# Mutations in a minibinder against a Pseudomonas aeruginosa antirestriction protein

Target, antirestriction protein from Pseudomonas aeruginosa: MQSYTVIPNEEAIDRMVRFMGMQFINFDGNIYSTFRLLSGNAYDGGLWEFREYPNGAVVMVYPSQEMVTCTCHGLMKDVEMTLEALSLVANAFVLRGIQNAAVLHGDDADAERLHDLYHGVRDAVSGLMNFVITDQGISEPTELDLLKPRSPHPESQKFYDMLD

Starting 92-residue binder: MFDDDDDSFSAIAALREYIQDIFKAVRSGDGNDDSEDIIDVLEAIEEKLDRIQDERGDVSSEEVRFRLYIVRRLLDHALERFLESIEEEDER

This is the structural model for those sequences.
Amino acid sequence: MQSYTVIPNEEAIDRMVRFMGMQFINFDGNIYSTFRLLSGNAYDGGLWEFREYPNGAVVMVYPSQEMVTCTCHGLMKDVEMTLEALSLVANAFVLRGIQNAAVLHGDDADAERLHDLYHGVRDAVSGLMNFVITDQGISEPTELDLLKPRSPHPESQKFYDMLD
Amino acid sequence: MFDDDDDSFSAIAALREYIQDIFKAVRSGDGNDDSEDIIDVLEAIEEKLDRIQDERGDVSSEEVRFRLYIVRRLLDHALERFLESIEEEDER
């Protein structure tokens, strides 16, 4: 069952730039190295894709089903995850990191947008819709929004464990 | 095909020229209002291009093309932002 759509690169980049502004440079600048730290030698380059979830969250995903062992620092143990699911973890780590940097630099509007994206990604992975992400910010879900089919990612528990 | 090292080298060189053309336009425009922000953006994009050039032996040529496409789109956005800043000054 599919709870996202794959969107063309130009559309996705434009939407991410409209939403997070030029902080997208920092997002793109960190996603590859963060994913390499998580995935190790299993990441040797390849095609990334952009996905939109029913709540409007857009993510950069490495869509490989290859399984890897990765360290879950919150649980102090190793877990097995697909590269696809680890790339979702990488999105969340990068958003959290650049949001923290924006707070430290006093960039309050950027920090708020990045915080909203971070929680939007967490909701999307969990099949939740506490709010909808738009080009202008966040909004309450409409009744039509809430009717959109969605389900938790099969590895959603591991995703949350990695973020702890 | 564009998956040879020569093809990615040419694409990187073309993007460096594009970056330099935007730098020249921004620096010769007289205004200092939003131009410092645009210069910072261009420097960050140039650093990204440098990292792609340094890492291209470590990733597939299809990922290199993907990353270069993102650079191209970011430069298009930086140029649009600059052109809008010029229009706003002319409206004053």
């Amino acid at each position: 069952m599919q709870s996202y759509t794959v969107i063309p690169n130009e559309e996705a980049i434009d939407r991410m730039v409209r939403f997070m502004g030029m902080q997208f440079i920092n997002f793109d600048g960190n996603i590859y190295s963060t994913f390499r730290l998580l995935s190790g030698n299993a990441y040797d380059g390849g095609l990334w894709e952009f996905r939109e979830y029913p709540n409007g969250a857009v993510v950069m995903v490495y869509p490989s089903q290859e399984m890897v062992t990765c360290t879950c620092h919150g649980l102090m143990k190793d877990v097995e995850m697909t590269l696809e699911a680890l790339s979702l973890v990488a999105n969340a780590f990068v958003l959290r990191g650049i949001q923290n940097a924006a707070v430290l630099h006093g960039d309050d509007a950027d920090a708020e947008r990045l915080h909203d994206l971070y929680h939007g990604v967490r909701d999307a992975v969990s099949g939740l819709m506490n709010f909808v992400i738009t080009d202008q910010g966040i909004s309450e879900p409409t009744e039509l929004d809430l009717l959109k089919p969605r389900s938790p990612h099969p590895e959603s528990q591991k995703f949350y464990d990695m973020l702890d | 095909m564009f998956d040879d090292d020569d093809d990615s080298f040419s694409a990187i060189a073309a993007l460096r020229e594009y970056i330099q053309d935007i730098f020249k336009a921004v620096r010769s425009g007289d205004g200092n209002d939003d131009s410092e922000d645009i210069i910072d953006v261009l420097e960050a994009i140039e650093e990204k291009l440098d990292r792609i050039q340094d890492e291209r032996g470590d990733v597939s040529s299809e990922e290199v093309r993907f990353r270069l496409y993102i650079v191209r789109r970011l430069l298009d956005h930086a140029l649009e932002r600059f052109l809008e800043s010029i229009e706003e000054e002319d409206e004053r």

All structures and effects on binding are computed predictions, not measurements.

## 1. Arg51Ser and Arg67Val

With Arg51Ser and Arg67Val, the binder is predicted to greatly underperform the starting sequence, which remains the parent. Binder Arg51, in helix 2, only grazes target Gly29, whereas Arg67, in helix 3, lies against target Tyr32 and hydrogen-bonds to Tyr43. The candidate has no reliable docked structure. Valine cannot supply that hydrogen bond, a plausible cause, although the two mutations are not separated.

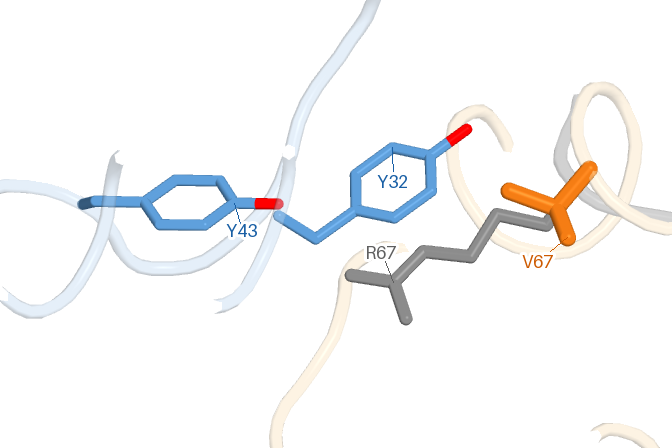
Arg67Val, laid onto the parent's pose near target Tyr32 and Tyr43, with the old side chain gray, the new one orange and target residues blue. In every panel, a dashed line is a polar contact in that particular model; the text follows the consensus of the predictions, so the two can differ.

## 2. Ile45Glu

Here Ile45Glu, in helix 2, is examined. Predicted binding is enhanced, and this candidate becomes the parent sequence. Binder Ile45 rests on target Ile25, while its replacement sits near the like-charged target Asp28, which does not explain a gain. The benefit may arise elsewhere: binder His77 and Arg81 take over from Val41 in contacting target Met22, and binder Phe66 trades target Tyr32 for Leu47.

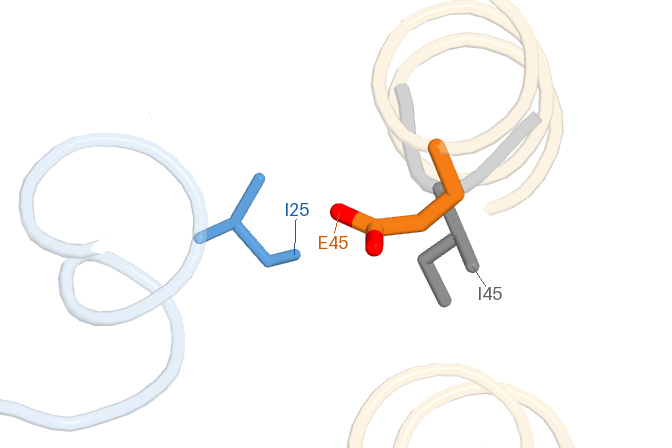
Ile45Glu beside target Ile25.

## 3. Ala78Glu and Arg81Gly

According to the prediction, Ala78Glu with Arg81Gly makes the binder much worse at holding the target, and neither is kept. In helix 3 of the parent, Ala78 brushes target Met22 and Arg81 packs against it. The candidate cannot be placed with confidence. A charge beside the nonpolar methionine, the lost arginine contact or glycine's tendency to weaken helices could each contribute.

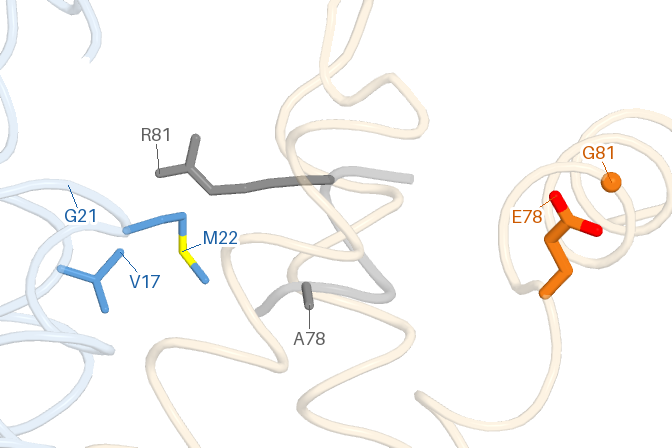
Ala78Glu and Arg81Gly, laid onto the parent's pose near target Val17, Gly21 and Met22.

## 4. Arg67Glu

Judged against the parent sequence, the Arg67Glu variant's modelled hold on the target is far looser, so arginine stays. No dependable binding mode emerges. Glutamate is shorter than arginine and accepts hydrogen bonds rather than donating them. Like valine in candidate 1, it probably cannot both lie along target Tyr32 and bond to Tyr43.

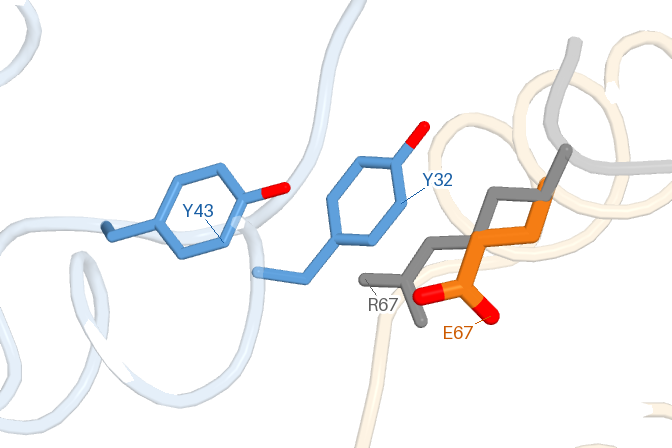
Arg67Glu with target Tyr32 and Tyr43.

## 5. Ile70Thr and Ala78Leu

Our model suggests that Ile70Thr with Ala78Leu, both in helix 3, enhances recognition of the target. Both join Glu45 in the parent sequence. Binder Thr70 keeps isoleucine's contacts with target Ile13 and Asp28 but gives up Phe24, while binder Leu78, like alanine, only skims target Met22. Binder Phe66 now meets target Asn9 and Ile13 instead of Leu47, and binder Leu74 reaches target Asp28. A smaller, polar threonine may suit the neighboring aspartate, and leucine may add nonpolar surface near the methionine, but neither can be credited alone.

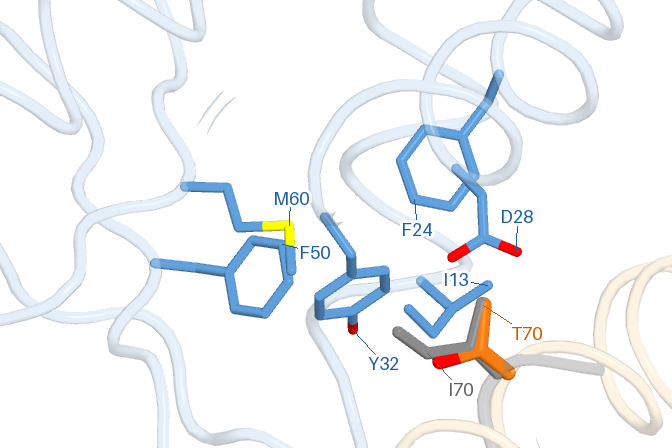
Ile70Thr among target Ile13, Phe24, Asp28, Tyr32, Phe50 and Met60.

## 6. Arg16Gln

With Arg16Gln, in helix 1, the binder is expected to underperform the parent sequence, which is retained. Neither side chain touches the target consistently, so the contacts leave the decline unexplained.

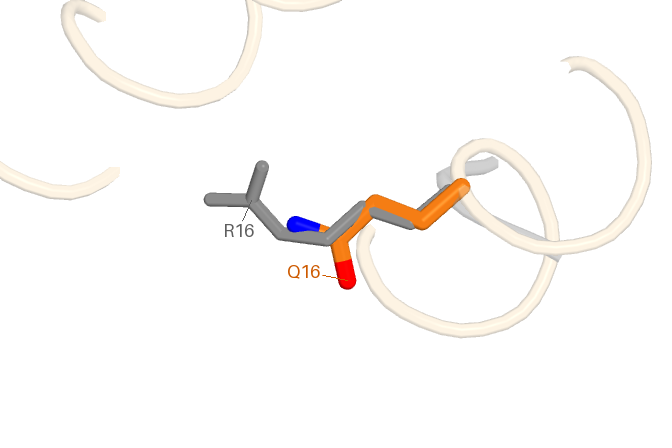
Arg16Gln, with no target residue close enough to draw.

## 7. Arg16Gln and Arg27Met

Here Arg16Gln is examined together with Arg27Met, also in helix 1. Computed binding is diminished, and the pair is discarded. Binder position 27 has no lasting target contact before or after, but Gln16 now hydrogen-bonds to target Asp28, including its backbone, and touches Gly29. Binder Ile19 and Gln20 also engage target Ile25, while binder Val41 leaves it and Lys48 loses its hydrogen bond to the Ile25 backbone. The new helix 1 contacts apparently do not compensate for those lost from helix 2.

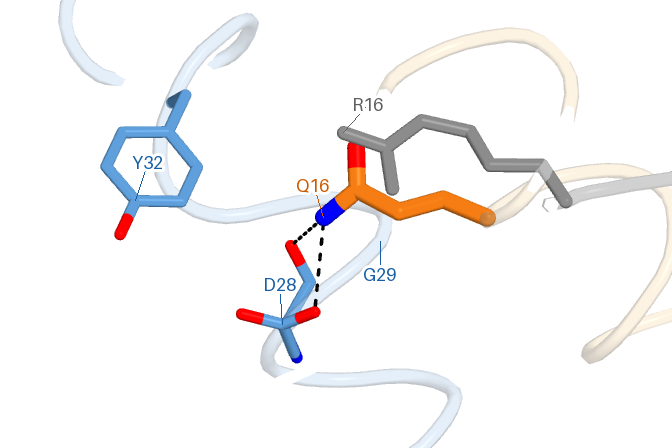
Arg16Gln near target Asp28, Gly29 and Tyr32, with the parent laid onto the new pose.

## 8. Glu62His

According to the prediction, Glu62His leaves the binder far less able to hold the target, and it is dropped. Binder Glu62, early in helix 3, leans on target Leu47 in a loop; with histidine, no trustworthy complex is obtained. The ring may fit less well than a flexible chain, or the helix may miss an acidic residue near its N-terminus, where negative charge is generally stabilizing.

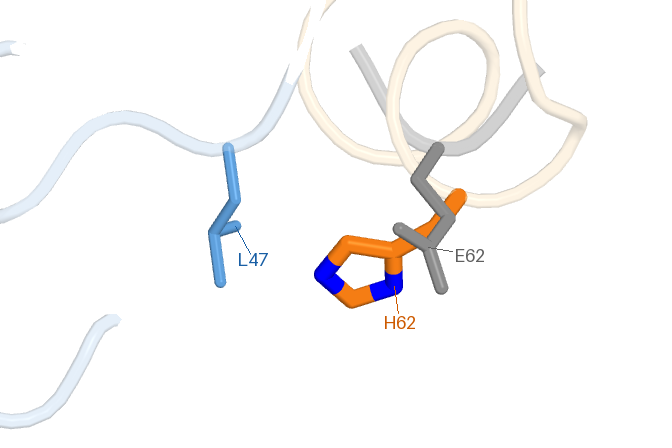
Glu62His beside target Leu47.

## 9. Val71Ala

Relative to the parent sequence, the Val71Ala variant's predicted grip is much looser, so valine stays. Neither residue at this helix 3 position makes persistent contact with the target, yet binder Lys48 and Thr70 both lose their packing against target Asp28. Valine may support the interface indirectly, by holding helices 2 and 3 in place.

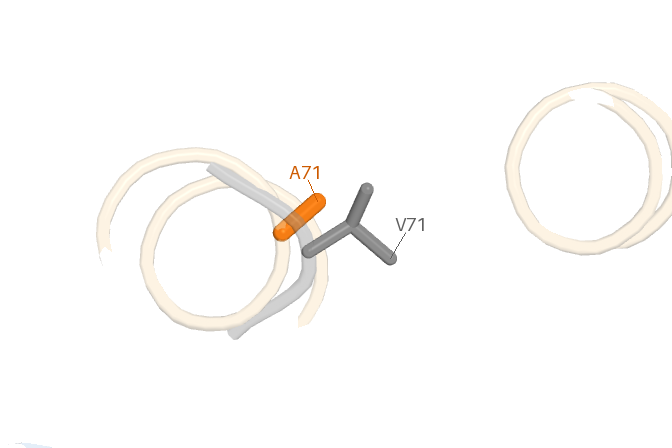
Val71Ala, with no target residue near enough to show.

## 10. Arg51Leu

Our model suggests that Arg51Leu hinders recognition of the target, and the parent is unchanged. Leucine loses arginine's marginal contact with target Gly29. Binder Glu63 replaces Val59 against target Gly45 and stops packing on target Tyr43. The cost may therefore come from a poorer fit to this target loop.

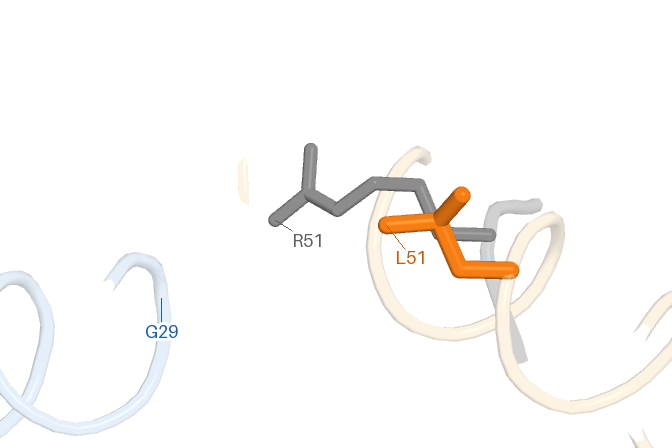
Arg51Leu near target Gly29.

## 11. Arg81Pro

With Arg81Pro, the binder is predicted to fall short of the parent sequence, and arginine is kept. The contact with target Met22 disappears. Proline, like glycine in candidate 3, lacks the long aliphatic stem that probably serves here, and it may also distort helix 3.

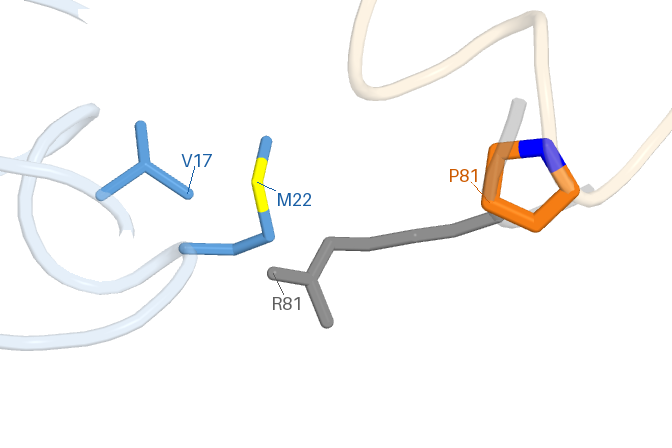
Arg81Pro near target Val17 and Met22.

## 12. Glu63Asp and Arg73Lys

Here two charge-preserving mutations in helix 3, Glu63Asp and Arg73Lys, are examined. Modelled binding is diminished, and neither is carried forward. Binder Lys73 preserves arginine's packing on target Ile13 and salt bridge to Asp14. Binder Asp63 keeps its contacts with target Gly46 and adds a hydrogen bond to the Leu47 backbone, but loses both packing and hydrogen bonding with target Tyr43. Aspartate's shorter reach is the likelier cause, though it is not tested alone.

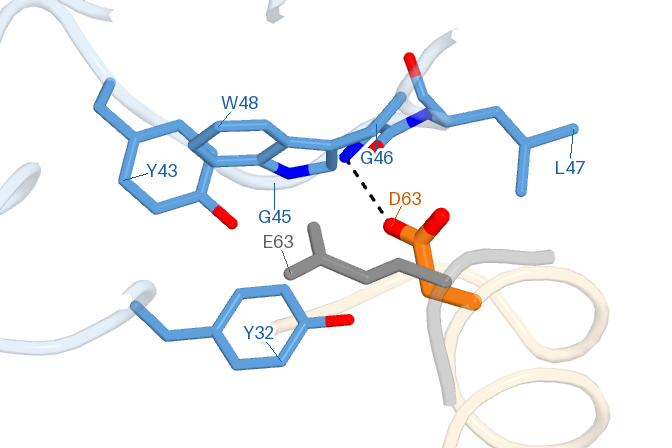
Glu63Asp with target Tyr32, Tyr43, Gly45, Gly46, Leu47 and Trp48.

## 13. Leu74Val

According to the prediction, Leu74Val makes the binder far worse at holding the target, so leucine remains. From helix 3, binder Leu74 fits against target Ile13, Phe24, Ile25 and Asp28. The candidate yields no convincing pose. Valine is shorter and less suited to helices, and probably leaves this largely hydrophobic patch underfilled.

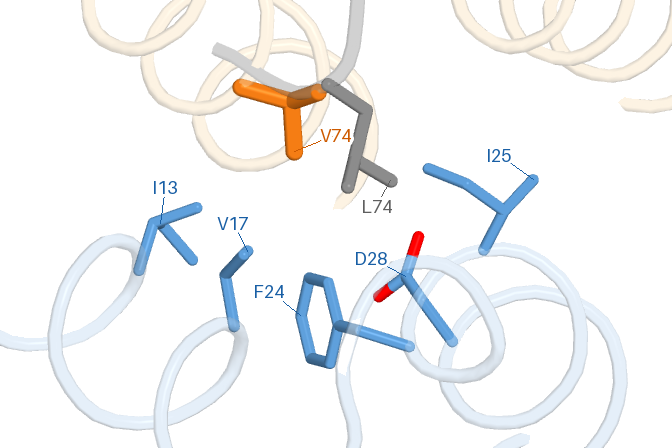
Leu74Val among target Ile13, Val17, Phe24, Ile25 and Asp28.

## 14. Val59Asp

Compared with the parent sequence, the Val59Asp variant's computed hold is far weaker, and it is set aside. Binder Val59, in the loop before helix 3, rests on target Gly45; aspartate loses this contact and the pose shifts. Binder Arg16 gains a salt bridge to target Asp28, but binder Val41 and Lys48 lose their contacts with target Ile25, as in candidate 7. A nonpolar side chain here may help fix the binder's orientation.

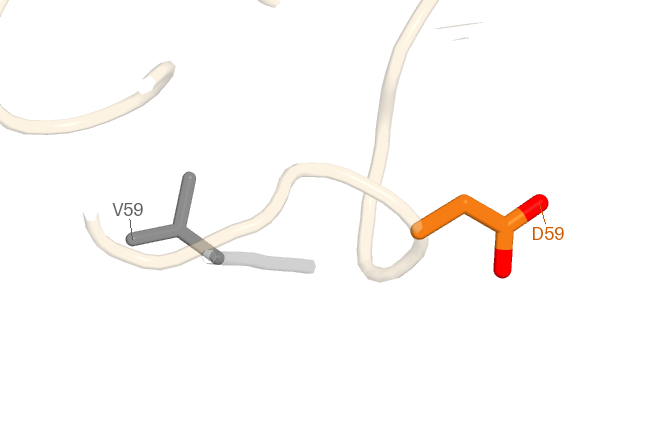
Val59Asp, with the parent laid onto the new pose and no target residue close enough to draw.

## 15. Tyr18Asp and His77Tyr

Our model suggests that Tyr18Asp with His77Tyr hinders recognition of the target, and the parent stands. Binder position 18, in helix 1, has no stable target contact with either residue. In helix 3, Tyr77 reproduces histidine's hydrogen bond to target Asp14 and its packing on Val17 and Met22. These contacts do not account for the decline, which could stem from either mutation.

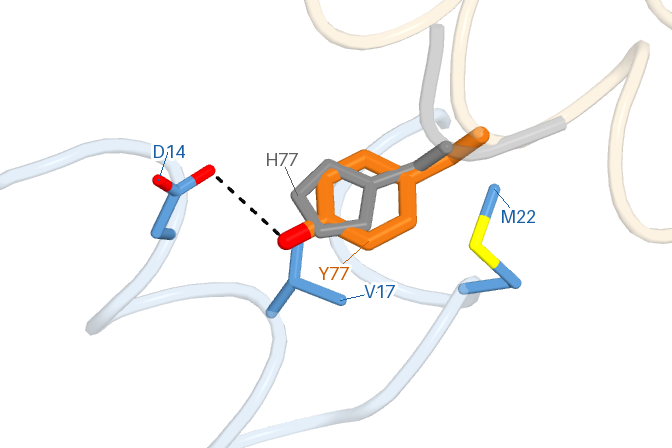
His77Tyr with target Asp14, Val17 and Met22.

## Final design and target preferences

The best design is candidate 5, carrying Ile45Glu, Ile70Thr and Ala78Leu. It has a confidently modelled interface and is predicted to bind far better than the starting sequence.

Final binder: MFDDDDDSFSAIAALREYIQDIFKAVRSGDGNDDSEDIIDVLEAEEEKLDRIQDERGDVSSEEVRFRLYTVRRLLDHLLERFLESIEEEDER

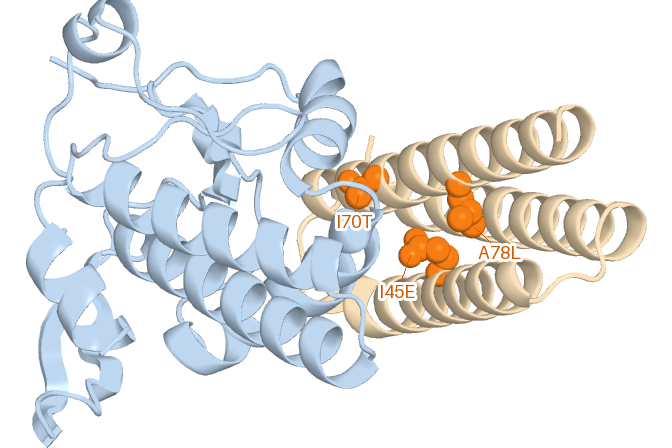
The final complex, with the target pale blue, the binder pale orange and side chains that differ from the start as orange spheres.

The predictions favor an interface carried mainly by binder helix 3. Its nonpolar center has Leu74 against target Ile13, Phe24 and Ile25, and Phe66 against target Ile13 and Phe50. Long polar side chains flank it: binder Arg67 and Glu63 hydrogen-bond to target Tyr43, binder Glu62 lies on target Leu47, and binder Arg81 on target Met22. Target Asp14 is met by a positive charge at binder position 73 and a hydrogen-bonding ring at 77. Thr70 and Leu78 are favored as a pair.

Elsewhere, the preferred arrangement keeps binder Val41 on target Ile25, binder Lys48 salt-bridged to target Asp28 and binder Val59 on target Gly45. Glu45 is favored despite the nearby like charge.

The predictions argue against shortening binder Leu74 or Arg67, and probably Glu63, and against histidine at 62, aspartate at 59 or proline at 81. Binder Val71, Arg16 and Arg51 are also best retained, although they make little or no direct contact with the target.